Fitting a nanobody to a DUF2769 domain

The surface this nanobody covers is a patch of helix and loop on a DUF2769 domain-containing protein from an uncultured archaeon. It mixes aliphatic side chains with a few polar ones and some accessible backbone. All structures and binding outcomes here come from computation, and none has been measured.

The target sequence: MPKEAQKTFEQNMEAMSKMTPAQMQDKIKDLNKICICVNCPTYIGTGESKLTFCAIGKSTIIKNYKGCLCPNCPVQKTLSLRWDSYCLKGSGKEQSGMK

The starting nanobody: EVQLVESGGGLVQPGGSLRLSCAASGGTSSYYLNGWFRQAPGKEREFVAAIVETIGVTAYADSVKGRFTISADNSKNTAYLQMNSLKPEDTAVYYCAKSSDPLSLDWGQGTLVTVSS

Co-folded model of the target and the binder:
């Protein structure tokens, strides 16, 4: 059985908005474990060390699009995200227009 | 040092098919990312397709989805791009890229594909 019913993107964002900074840090650490950015042609060779841009926002280092694996990423499925190119364009929250 | 050699380019009519190959020689044998890019005259190089075998992920540019299929044969250190239903706008020099670590991509020299009546 799944741990819980699959939440919508909006439900995931609301749950995360209620987290303390410590809870958010732990959540990001868990998402980093399944993030596939290290395999991404846009990420490779940039010197970037952060992951999970779909949750934390745009990279300050990555500048050139070379393809995107995010639509098939486990984090995408976990958070019910529906965008891509988060490292270049911003988090799912930002791209959704949510404040 | 790794050398990547593309092959399979050529002239083909609209609606036709081509299969590109990218073989790697030298260096390490553990490529986890295989990709194809293309550059048309007067345009920037653009992403076409990628496959990461270790996690079972493929990705395609919107312009080629449903027409192109990327695959890899790890026993031969070779990646393939099957290009079907070719259109004149697919005309470009096609470059393969491979990576065995997060520090860099290795690039081939390119193979020309021309789609023209």

Numbering runs sequentially along each chain, without an antibody scheme. The binder's CDR1 loop meets target Asn39 and Pro41, CDR2 covers Ile36, Leu69 and Asn72, CDR3 reaches Ile44 and Gly45, and the framework rests on Lys66 and Gly67. Every mutation is in the binder, and each mutant is compared with the reference, the best design so far.

The first mutant puts threonine in place of Ser99 and valine in place of Asp101, both in CDR3. Ser99 rests on target Ile44, which Asp101 only grazes. Introduced together, the mutations compromise predicted affinity. No reliable bound arrangement emerges, so contacts cannot explain the loss.

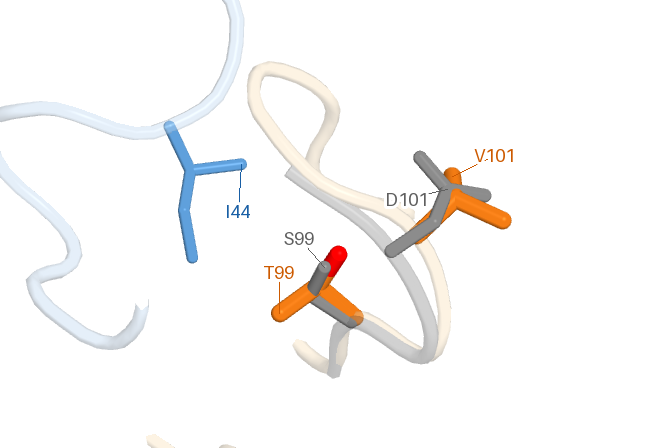
Threonine at 99 and valine at 101, overlaid on the reference near target Ile44, with old side chains gray, new ones orange and target residues blue. Throughout, dashed lines are the polar contacts of just the one model drawn; a bond that most other predictions lack is treated as absent in the text.

Next come histidine in place of Tyr32, tyrosine in place of Val57 and tyrosine in place of Leu103, one in each CDR. On the target, Tyr32 touches Asn39, Val57 sits among Ile36, Leu69 and Asn72, and Leu103 skims Ile44 and Gly45. Per the model, the set probably lowers affinity. The binder's placement becomes uncertain. A ring may crowd position 57, but no mutation is isolated.

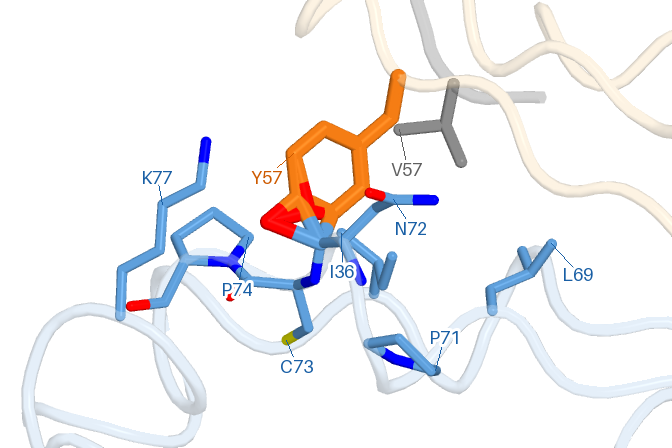
Tyrosine at 57, with target residues including Ile36, Leu69 and Asn72.

In CDR2, leucine goes in place of Ile55, which contacts target Ile36, and phenylalanine in place of Ala59, which contacts target Leu69. Engineered into the reference, the pair loosens predicted binding. With no dependable structure, a shortage of room for the ring is only a guess.

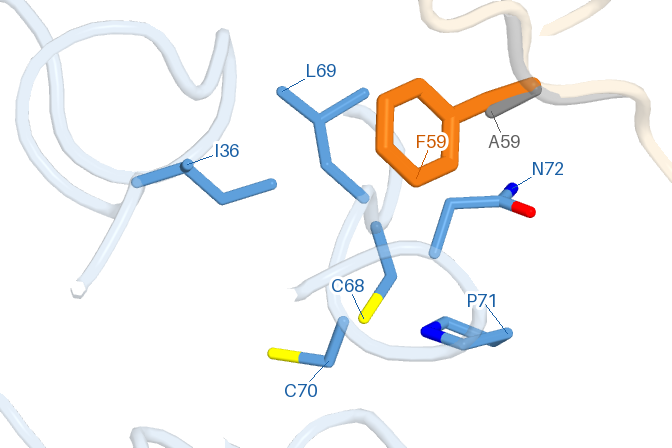
Phenylalanine at 59, overlaid on the reference near target Ile36, Leu69 and Asn72.

Another mutant has isoleucine in place of Leu33, the CDR1 residue against target Pro41, and leucine in place of Val57, beside target Ile36, Leu69 and Asn72. The computed hold on the target is looser, and its geometry is unresolved. Both mutations keep hydrophobic character, which suggests that shape matters.

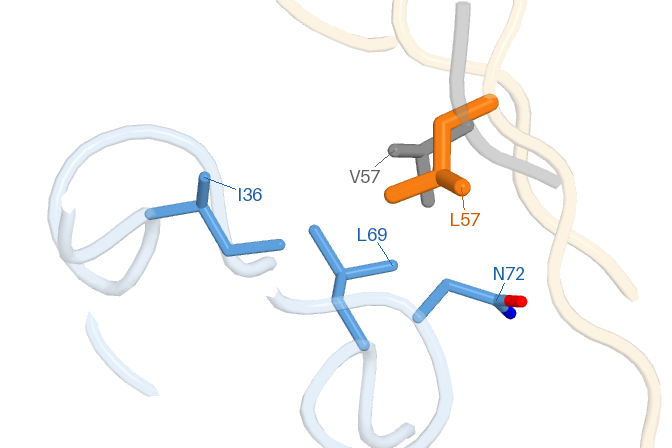
Leucine at 57, overlaid on the reference near target Ile36, Leu69 and Asn72.

Leucine in place of Ile55 returns, now with phenylalanine in place of Leu105 in CDR3. The original residues lie against target Ile36 and Ile44, respectively. Relative to the reference, the modelled association weakens. There are no trustworthy contacts to show which mutation is responsible.

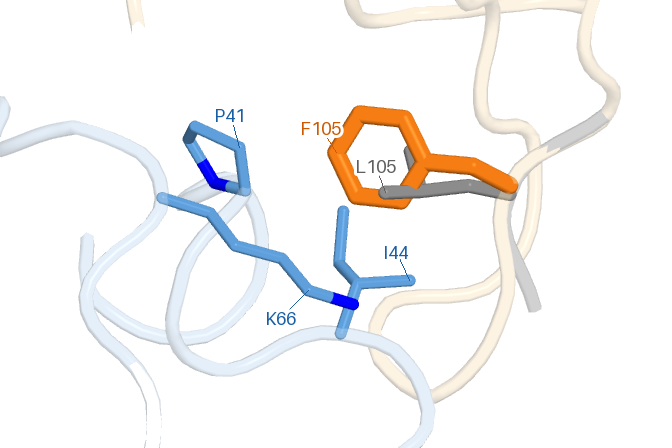
Phenylalanine at 105, overlaid on the reference near target Pro41, Ile44 and Lys66.

A single mutation puts isoleucine in place of Val52, a CDR2 residue touching target Asn39. Applied to this binder, it is predicted to be detrimental. The model finds no convincing fit, perhaps because the extra carbon is hard to accommodate in these surroundings.

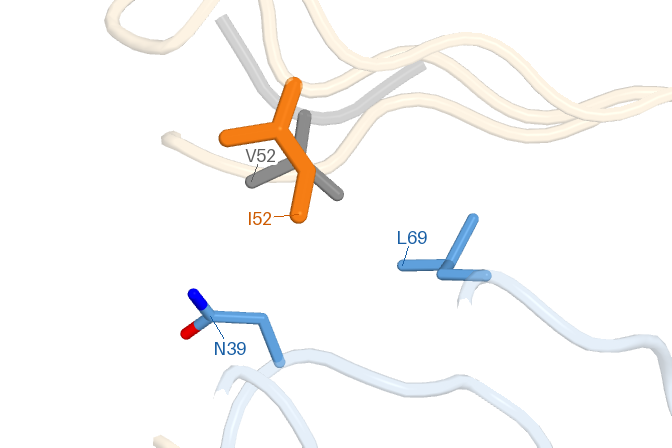
Isoleucine at 52, with target Asn39 and Leu69.

Tryptophan in place of Tyr32, next to target Asn39, comes with glutamate in place of Leu105, next to target Ile44. Together they give a reduced predicted affinity and no well-defined complex. A charge against isoleucine could be costly, though the larger ring could also be at fault.

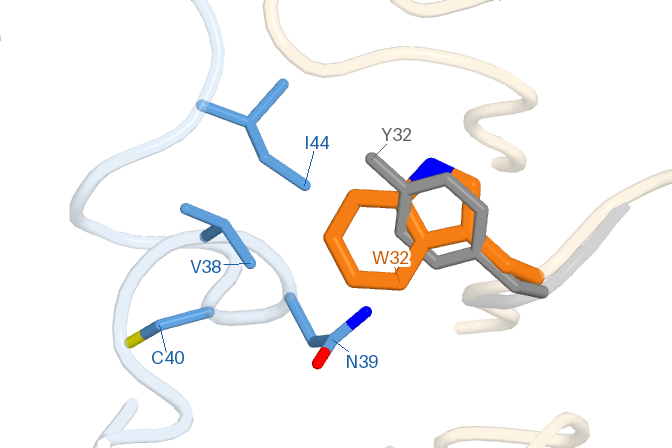
Tryptophan at 32, overlaid on the reference near target Val38, Asn39 and Ile44.

Tyrosine in place of Leu105 alters that contact with target Ile44 on its own. The model indicates that affinity probably falls, and it cannot place the binder securely. The site may suit a compact aliphatic side chain better than a long aromatic one.

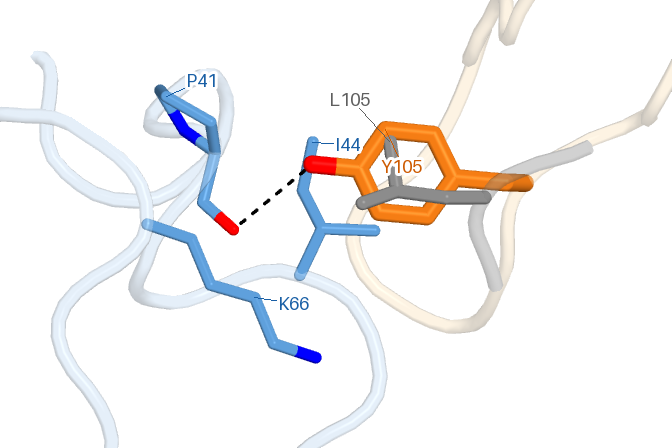
Tyrosine at 105, with target Pro41, Ile44 and Lys66.

The next mutant combines tyrosine in place of Leu105 with phenylalanine in place of Ile55 and arginine in place of Leu103. Leu105 leans on target Ile44 and Ile55 on target Ile36, while Leu103 brushes target Ile44 and Gly45. Built into the reference, the trio loosens computed binding. The interface is unclear, although the tyrosine may be enough to account for the loss.

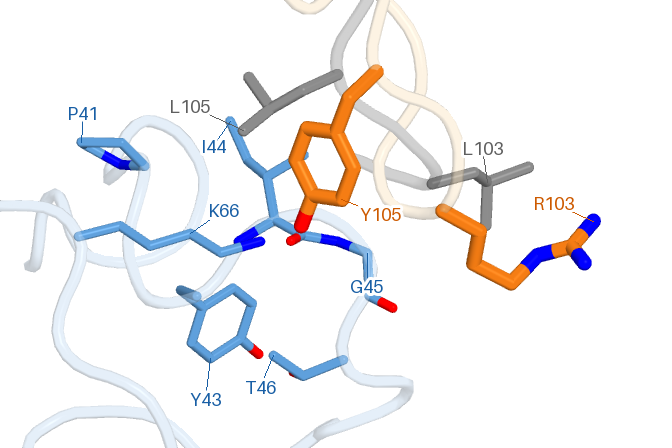
Tyrosine at 105 and arginine at 103, overlaid on the reference near target Pro41, Ile44, Gly45 and Lys66.

Within CDR3, isoleucine goes in place of Ser99 and asparagine in place of Ser104. Ser99 contacts target Ile44, and Ser104 lies at the fringe of target Ile44 and Gly45. The predicted effect is a looser hold, without a credible bound structure. Like threonine earlier, isoleucine branches near the backbone and might crowd position 99, but neither is tested alone.

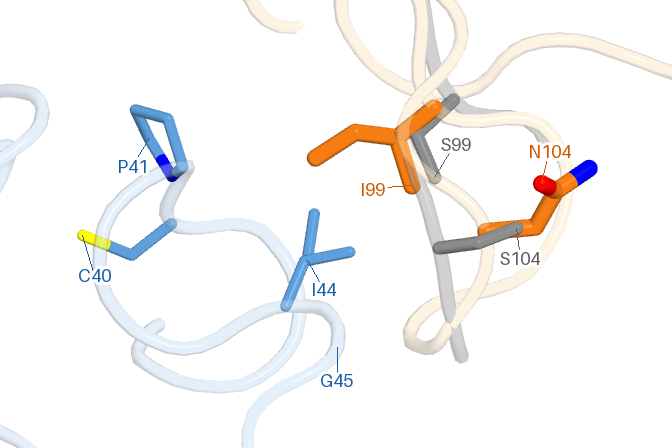
Isoleucine at 99 and asparagine at 104, overlaid on the reference near target Pro41, Ile44 and Gly45.

Serine in place of Leu33 changes the side chain lying on target Pro41. Compared with the reference, the computed association is weaker. The new contacts are uncertain, but a small polar residue probably covers the proline's nonpolar ring poorly.

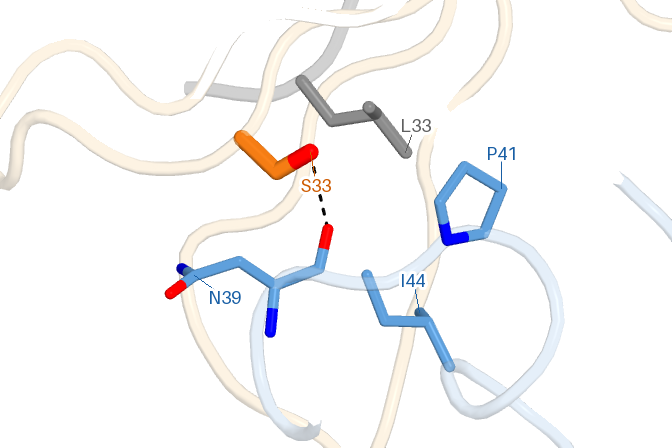
Serine at 33, with target Asn39, Pro41 and Ile44.

Glutamate in place of Leu103 changes a residue that only just reaches target Ile44 and Gly45. It is predicted to benefit binding, and this mutant becomes the reference. The glutamate is equally peripheral, so contacts do not explain the gain. A negative charge may simply suit this edge of the interface.

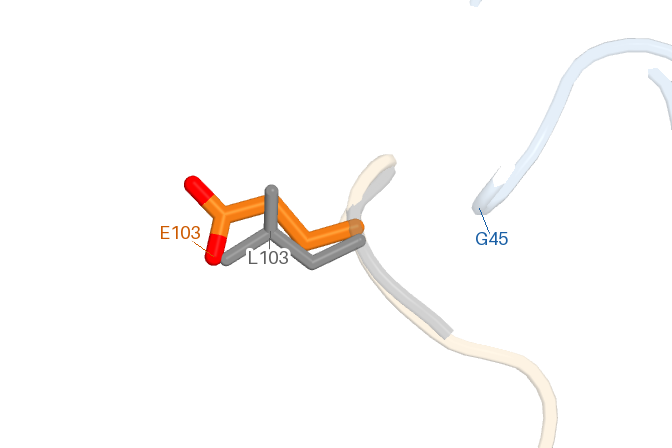
Glutamate at 103, with target Gly45.

On that background come leucine in place of Tyr32 and arginine in place of Pro102. Tyr32 lies against target Asn39, and Pro102 in CDR3 makes a backbone-to-backbone hydrogen bond with target Gly45. Introduced together, they improve predicted affinity, and both join the reference.

Leu32 now makes a backbone hydrogen bond with target Asn39, while Arg102 keeps the Gly45 bond and reaches target Val38, plausibly with its long nonpolar stem. Binder Leu33 and Ser99 pick up contact with target Ile44, and binder Val57 loses target Leu69. Better engagement of the helix may explain the gain, but neither mutation can claim it alone.

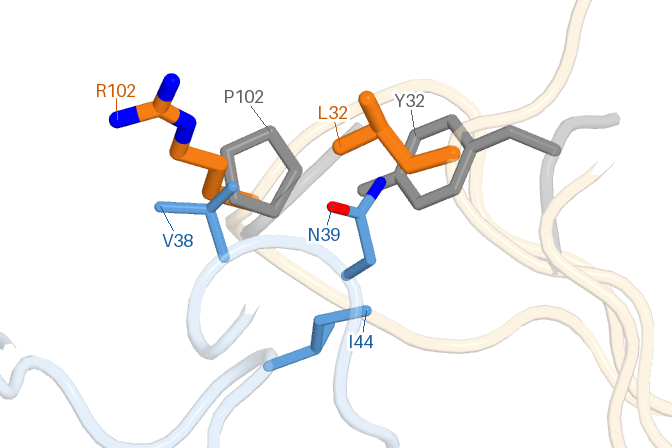
Arginine at 102 and leucine at 32, with target Val38, Asn39 and Ile44.

Back in CDR2, threonine goes in place of Ile55, which rests on target Ile36, and isoleucine in place of Thr58, which has a backbone hydrogen bond with target Asn72. By the model's estimate, this probably lowers affinity. Ile58 keeps the bond, but Thr55 scarcely reaches Ile36, so lost hydrophobic cover is a plausible cause.

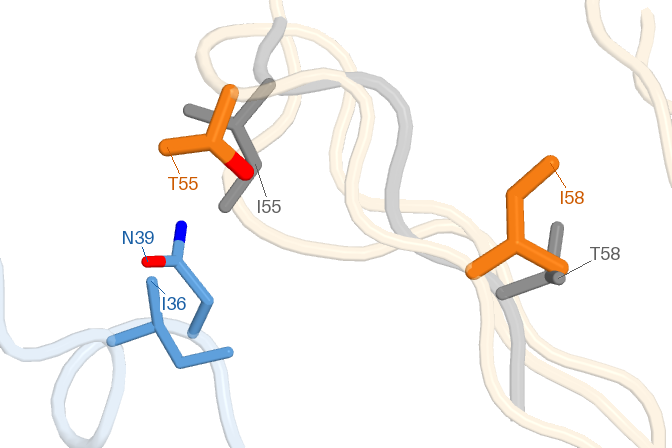
Isoleucine at 58 and threonine at 55, with target Ile36 and Asn39.

Phenylalanine in place of Ile55 now changes the contact with target Ile36 by itself. Engineered into the reference, it leaves predicted binding about the same and is not carried forward. The ring keeps Ile36 and adds target Asn39 and Pro74, so a wider footprint need not bring an advantage.

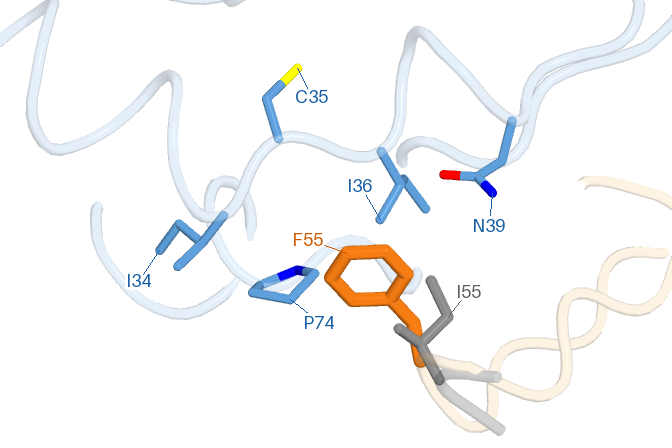
Phenylalanine at 55, with target residues including Ile36, Asn39 and Pro74.

Another mutant carries phenylalanine in place of Leu33, isoleucine in place of Val52 and asparagine in place of Asp101. On the target, Leu33 touches Pro41 and Ile44, Val52 touches Asn39, and Asp101 grazes Ile44. The modelled hold is tighter, and all three mutations enter the reference.

Phe33 keeps target Pro41 but leaves Ile44, Ile52 spans target Ile36 and Asn39, and Asn101 stays marginal. Binder Phe47 trades target Lys66 for Leu69, and binder Ile55 and Val57 release target Ile36. Ile52 may be taking over their job. Since it is unfavorable alone in the starting design, any benefit probably depends on the other mutations.

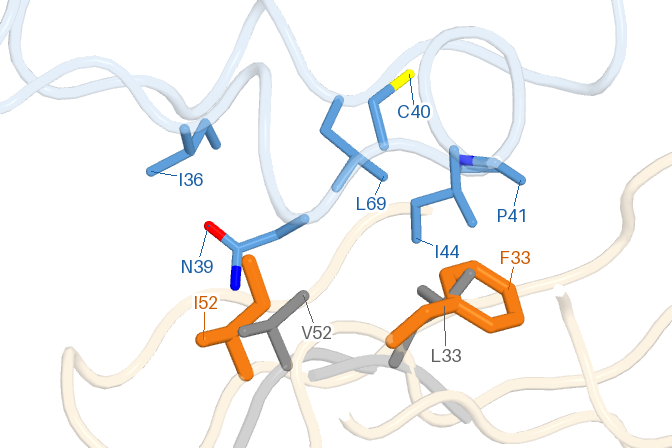
Phenylalanine at 33 and isoleucine at 52, with target residues including Ile36, Asn39 and Pro41.

This mutant is the best design overall, carrying Leu32, Phe33, Ile52, Asn101, Arg102 and Glu103. It is predicted to bind far better than the start, with moderate confidence in the modelled interface.

Its sequence: EVQLVESGGGLVQPGGSLRLSCAASGGTSSYLFNGWFRQAPGKEREFVAAIIETIGVTAYADSVKGRFTISADNSKNTAYLQMNSLKPEDTAVYYCAKSSNRESLDWGQGTLVTVSS

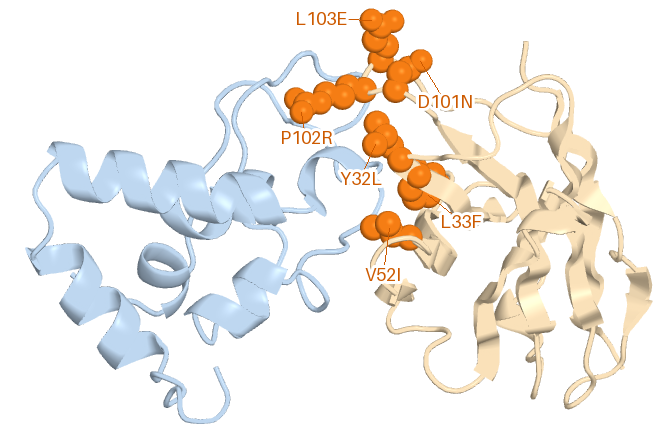
The whole final complex, with the target pale blue, the binder pale orange and side chains that differ from the start as orange spheres.

The predictions favor a binder that combines fitted hydrophobic contacts with backbone hydrogen bonds. At the target's helix, binder Leu32 bonds to Asn39 and binder Ile52 covers Ile36 and Asn39, while the long binder Arg102 lies on Val38 and bonds to Gly45 in the following loop. Framework and CDR aromatics share the loops, with binder Phe33 on target Pro41, Phe37 on target Pro41 and Lys66, and Phe47 on target Gly67 and Leu69. A small Ala59 against target Leu69, an aliphatic Leu105 against target Ile44 and a glutamate at peripheral position 103 complete the preferred set.

The predictions argue most directly against serine at binder position 33 and tyrosine at 105. More tentatively, they disfavor extra bulk at 57, 59 and 99, a charge at 105 and a small polar residue at 55. Position 52 is best judged together with its neighbors, since the same isoleucine fares differently in different company.